The target was a YlbF family regulator from a Bacillota bacterium, possibly a single domain of it, with this sequence: MFMEKEQLLSLTYHLKDIISNDESLLILKKLEIAIESNEAVKELSNKMHVALSEYELCEVEQEKTLLQQRLHEAKLALDIHPLVREYYSAYQPVRLMYQEIQTSLFTPFNLHFCGDIG

The site in question was a mostly helical surface that mixed charged and nonpolar side chains. The binder was a 124-residue nanobody, which began as: DVQLVESGGGLVHPGGSLRLSCAASGRTSGIIAMGWFRQAPGKDREFVAAIFRISGITYYADSVQGRFTISRDNDKNSVYLQMNSLKPEDTAVYYCAAPPKGEGRTLEDLASYWGRGTQVTVSS

Structure prediction before any mutation:
Amino acid sequence: MFMEKEQLLSLTYHLKDIISNDESLLILKKLEIAIESNEAVKELSNKMHVALSEYELCEVEQEKTLLQQRLHEAKLALDIHPLVREYYSAYQPVRLMYQEIQTSLFTPFNLHFCGDIG
Amino acid sequence: DVQLVESGGGLVHPGGSLRLSCAASGRTSGIIAMGWFRQAPGKDREFVAAIFRISGITYYADSVQGRFTISRDNDKNSVYLQMNSLKPEDTAVYYCAAPPKGEGRTLEDLASYWGRGTQVTVSS
Repeated sequence: MFMEKEQLLSLTYHLKDIISNDESLLILKKLEIAIESNEAVKELSNKMHVALSEYELCEVEQEKTLLQQRLHEAKLALDIHPLVREYYSAYQPVRLMYQEIQTSLFTPFNLHFCGDIG
Repeated sequence: DVQLVESGGGLVHPGGSLRLSCAASGRTSGIIAMGWFRQAPGKDREFVAAIFRISGITYYADSVQGRFTISRDNDKNSVYLQMNSLKPEDTAVYYCAAPPKGEGRTLEDLASYWGRGTQVTVSS
């Protein structure tokens, strides 16, 4: 018999609260704020989005290769910024933790049911 | 292979200006960026400035931001470093650098080809 819906949701909200106060997530949120306030990173991000839009909207095959090179350079320029690199380094362990939680919650156990139909 | 040749170094008084040039030759079609590093006596080589070939995006070390300007001439496979408001702390050998195509995850990783360097001395 499954737990009552309210009990299950209460446990879910407790898990959310624990995750929301995790030190790794708090560090990541601090880095997001720093990135959002950094003018150099904002300029690099804008250049990357403009380059992406120009590439995606281009209908002239002759120009598409040049636009792809511009996009590649813009993505690299953004990715090598020290603050952006720090963010991605902090992001990786948080992403892996959430994947493990998701897998544990949604990957079924090998259960043996009483009264096998077959 | 790529060869990089720097020029324009010299002696200048504090507050003065110099313009460094770097010309690339050889297999230059794979160069996506060019830049400058410097090394003062007894110190590690440090990043100064870089410019991307196609996009023109520039990077500067905090210590030179606002005083140095990097520019390029893609037709000549050349980059230039305009150095204004020079300080004694800018005294170093300045190296031109270029990466292999599409390689590296840092500015230092991008620098696989190096010139021989040009001396810049800022002295009263």

Residues are numbered sequentially along each chain, not by an antibody scheme. Every structure and every shift in binding was predicted by computation, and none was confirmed by measurement. The starting nanobody, our initial baseline, could not be placed on the target with confidence.

The first variant, I32Y in the binder's CDR1, ranked lower than the baseline. It exchanged a branched aliphatic side chain for a larger aromatic one, but neither design had a dependable pose, so no contacts explained the drop.

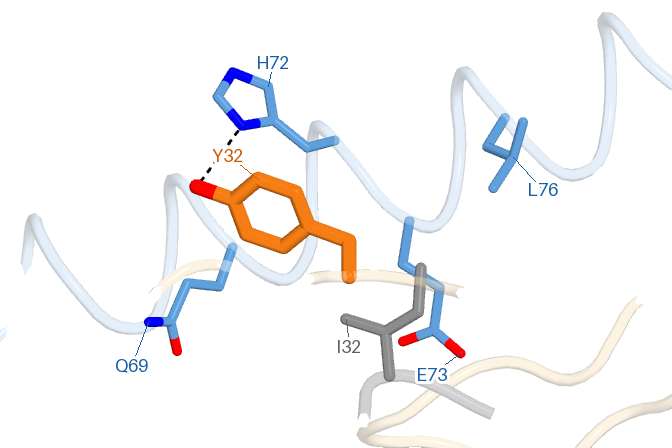
The binder's I32Y change is shown with the old side chain in gray, the new one in orange, and target residues Q69, H72, E73 and L76 in blue. Each close-up shows one of several predicted models, with close polar atoms joined by dashes; the text counts only contacts that most of the models share.

In CDR2, S55H underperformed in silico. With an imidazole ring in place of serine's small hydroxyl, the nanobody's placement stayed uncertain.

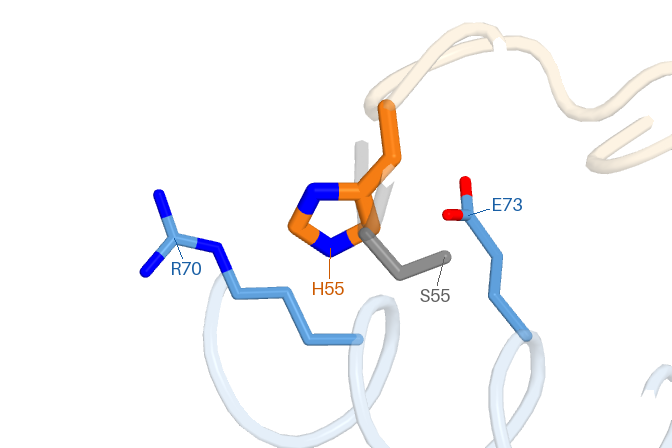
Here is S55H with target residues R70 and E73.

F52H, in the same loop, was computed to be unfavorable. The ring became smaller and more polar, though there was no reliable interface against which to judge that chemistry.

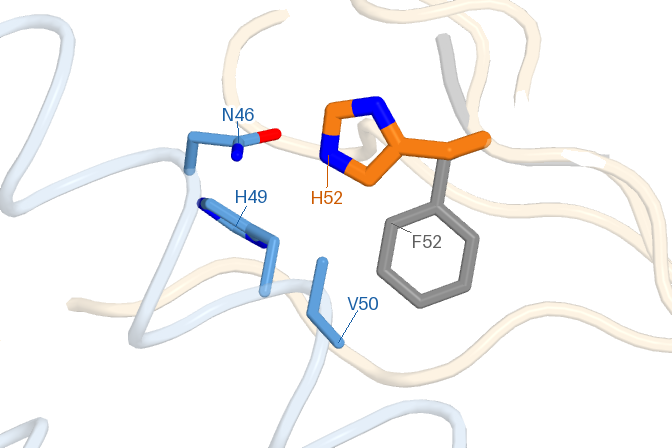
F52H appears with target N46, H49 and V50, the old binder laid onto the new pose.

F52N also ranked worse. This time a short polar amide replaced the ring altogether, and the pose remained unresolved.

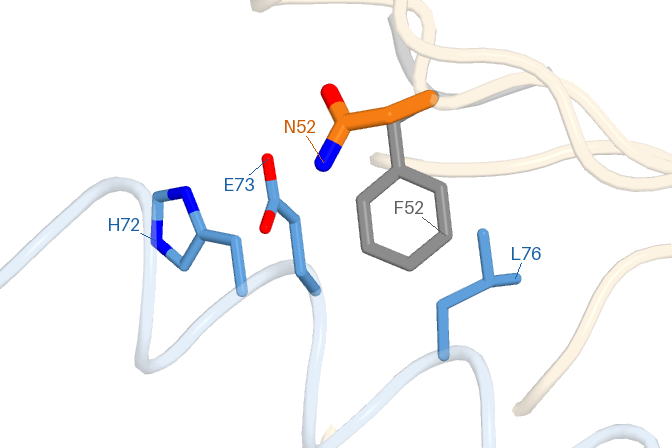
F52N appears with target H72, E73 and L76, the old binder overlaid on the new pose.

Over in CDR3, G102K ranked about level with the baseline and was not kept. Trading flexible glycine for a long, positively charged side chain brought no trustworthy contacts.

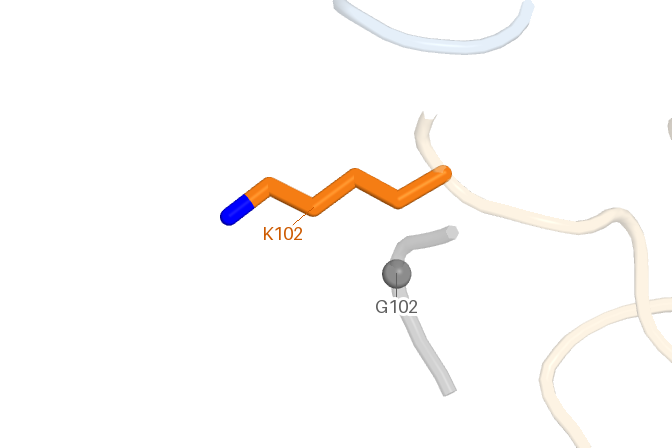
G102K is shown with the old binder laid onto the new pose and no target residue near enough to draw.

I54L, back in CDR2, left predicted binding essentially unchanged. It moved the branch point of a hydrophobic side chain without settling where the nanobody sat, and isoleucine stayed.

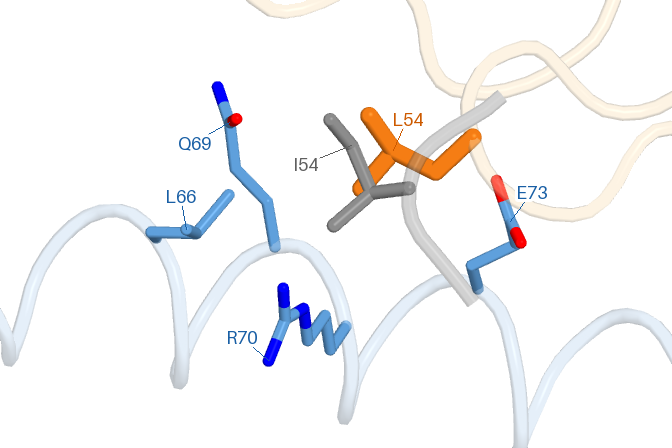
This view shows I54L with target L66, Q69, R70 and E73.

F52Y was predicted to diminish binding. Like histidine and asparagine, tyrosine made the position more polar, which hinted at a preference for phenylalanine's plain ring, although no dependable contacts backed that reading.

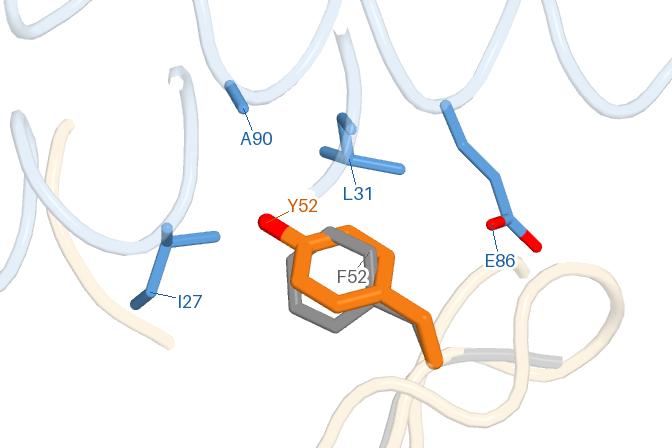
F52Y is drawn with target I27, L31, E86 and A90, the old binder superimposed on the new pose.

S55I, still made on the starting sequence, ranked far higher and became the baseline. The nanobody now had a credible pose, in which its I55 packed against target E73 and A74 and made a backbone hydrogen bond to E73. A backbone bond does not require isoleucine, so the side chain probably helped through nonpolar packing or by shaping the loop, in a way that serine and histidine did not.

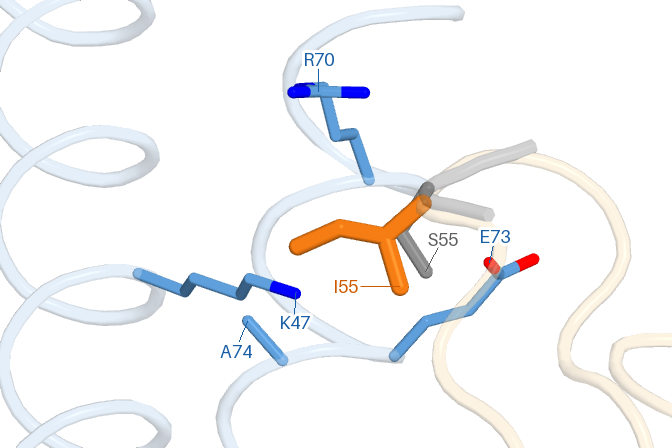
S55I is shown with target K47, R70, E73 and A74.

On this new baseline, I32Y was tried again and ranked lower. The binder's I32 had touched target H72, while tyrosine reached H72, E73 and L76. The contacts alone did not explain the loss, but they showed that touching more of the target was no guarantee of a better prediction.

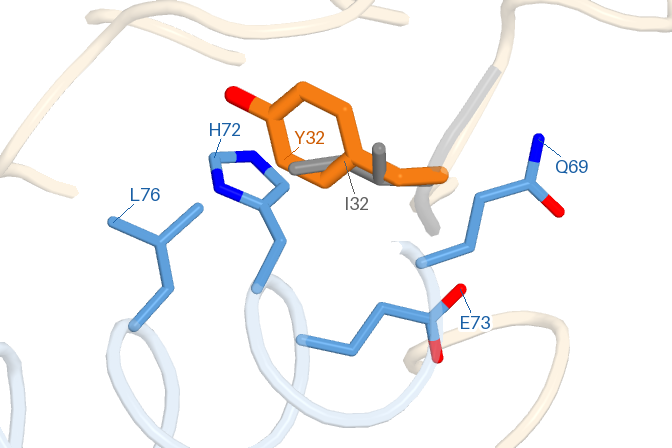
Here is I32Y with target Q69, H72, E73 and L76.

L107I, in CDR3, was computed to be unfavorable. Both leucine and isoleucine rested against target I80. With the partner unchanged, one possible reason was that branching closer to the backbone suited this spot less well.

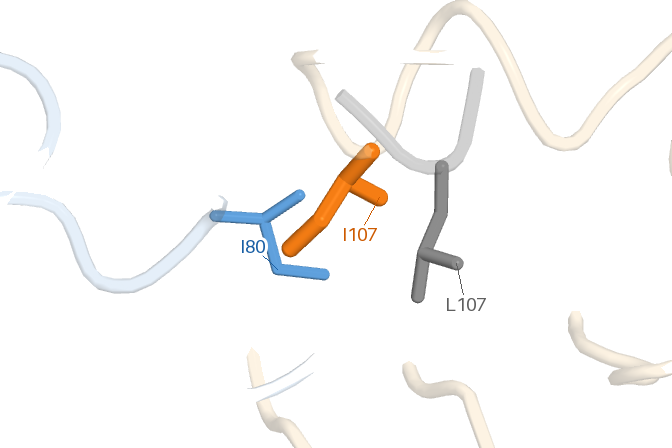
L107I appears with target I80.

I55N underperformed by a wide margin in silico. Isoleucine had supplied packing on target E73 and A74 along with its backbone hydrogen bond, whereas asparagine left no reliable pose. The two residues are similar in size, which suggested that position 55 needed hydrophobic character and not merely more bulk than serine.

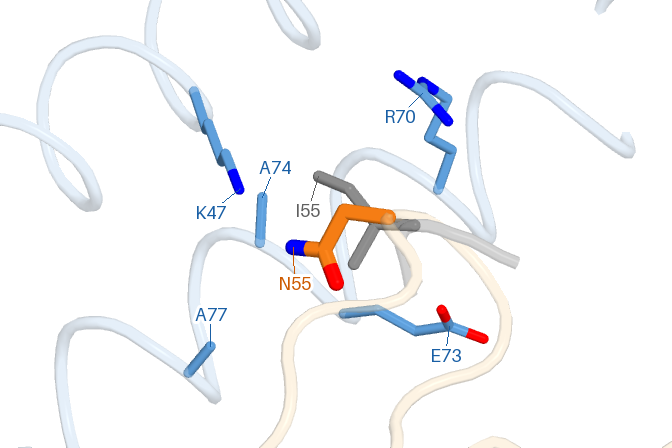
I55N is laid onto the earlier design's pose, with target K47, R70, E73, A74 and A77.

F52L ranked far worse. The binder's phenylalanine had lain across target E73, L76, A77 and I80, along one side of a helix, and with leucine the placement became uncertain. Since leucine is hydrophobic too, the ring's broad, flat shape probably mattered. Together with the earlier variants here, that pointed to a side chain both aromatic and nonpolar.

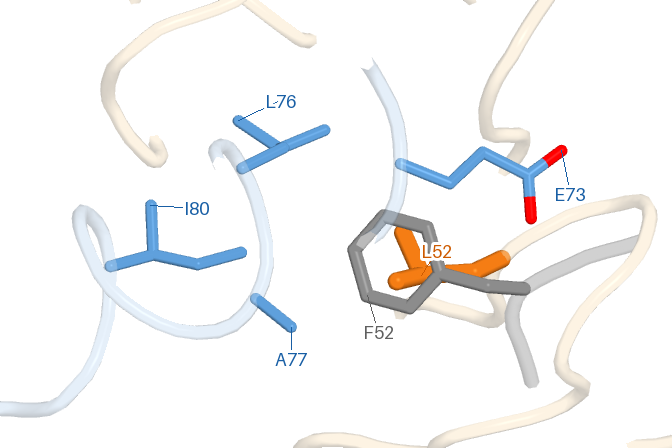
This view shows F52L with target E73, L76, A77 and I80.

I57G, also in CDR2, was predicted to diminish binding sharply. Isoleucine had nestled against target L44, K47 and A77, and the glycine variant could not be docked convincingly. Removing the side chain likely cost that packing and may also have loosened the loop.

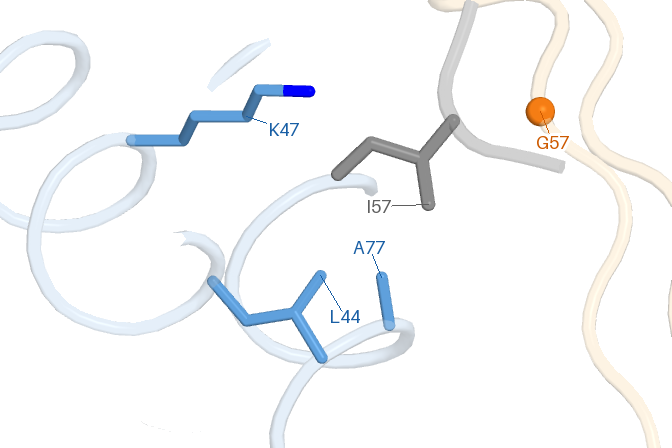
I57G is drawn with target L44, K47 and A77.

I54K was computed to be strongly unfavorable. The binder's I54 had packed against target L66, Q69, R70 and E73, with a backbone hydrogen bond to E73, and lysine left no dependable pose. Long polar side chains like those on the target offer carbon stems for hydrophobic packing, and a positive charge near R70 may have been unwelcome despite the neighboring glutamate. Leucine's earlier neutral result fitted this idea, though it came before any pose had settled.

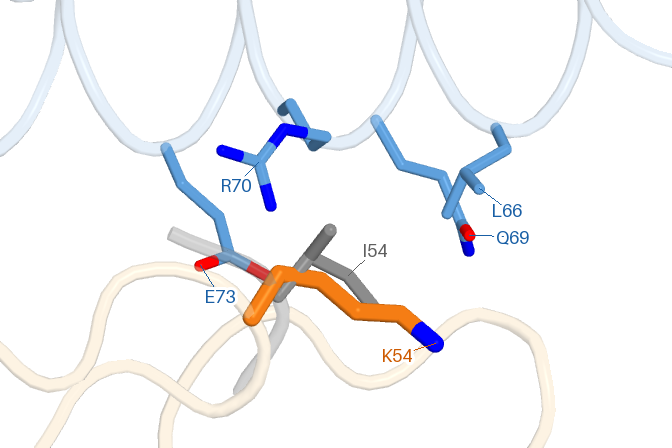
Here is I54K with target L66, Q69, R70 and E73.

Y59V, in CDR2, outperformed the baseline in silico and was carried forward alongside S55I. Tyrosine had hydrogen-bonded to the backbone of target A77 and packed against A77, I80 and H81. Valine gave up that bond, kept those packing partners and added target L44.

The surrounding interface shifted too. The binder's framework residue F47 gained contact with target I80 and P82, and its I57 reached target A74. Meanwhile, binder F52 lost target I80, binder I54 lost target L66, and binder I55 lost target A74. The smaller side chain plausibly let the nanobody settle into a better overall fit, worth more than the hydrogen bond.

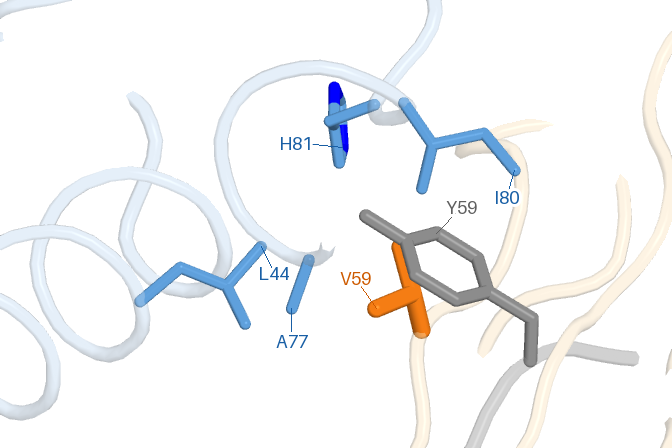
Y59V is shown with target L44, A77, I80 and H81.

L107Y, in CDR3, ranked about the same as this baseline, and leucine stayed. Leucine had contacted target I80, while tyrosine lay against target R85 instead. One contact may have compensated for the other, so the position seemed to tolerate a larger ring even though isoleucine had fared worse.

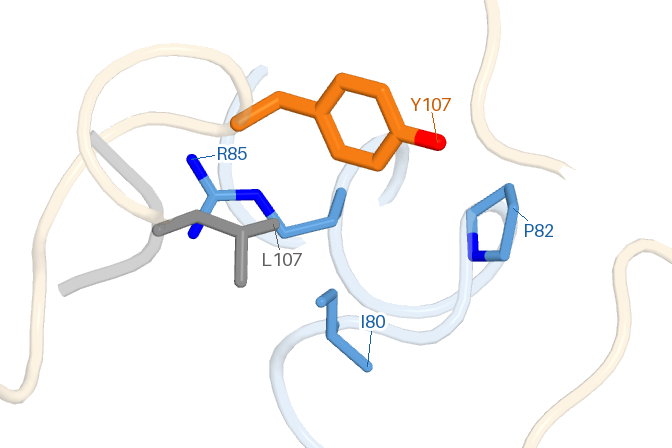
L107Y appears with target I80, P82 and R85, the old binder overlaid on the new pose.

The best design overall therefore carried S55I and Y59V. It ranked far higher than the start, with a moderately confident predicted interface, and its sequence was: DVQLVESGGGLVHPGGSLRLSCAASGRTSGIIAMGWFRQAPGKDREFVAAIFRIIGITVYADSVQGRFTISRDNDKNSVYLQMNSLKPEDTAVYYCAAPPKGEGRTLEDLASYWGRGTQVTVSS

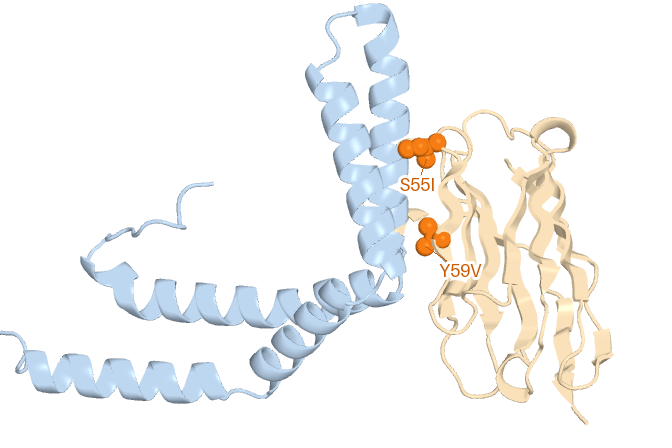
The whole final complex is shown with the target in pale blue, the binder in pale orange, and side chains that differ from the start as orange spheres.

So what did this target want from a binder? The predictions favored a hydrophobic CDR2 laid against its helices. On the binder, that meant phenylalanine at 52 over target E73, L76 and A77, and isoleucines at 54 and 55 against target R70 and E73, each with a backbone hydrogen bond to E73. It also meant isoleucine at 57 against target K47, A74 and A77, and a compact valine at 59 among target L44, A77, I80 and H81. Around that core, binder F47, L107 and L110 gathered on target I80, binder I32 touched target E73, and binder D62 hydrogen-bonded to target N38 and H81, although F47, D62 and L110 were never varied.

The predictions disfavored polar residues at binder position 55, lysine at 54, glycine at 57, tyrosine at 32, isoleucine at 107 and every replacement tried for F52. Above all, they favored nonpolar side chains of well-matched size and shape, even where the target residues beneath them were charged.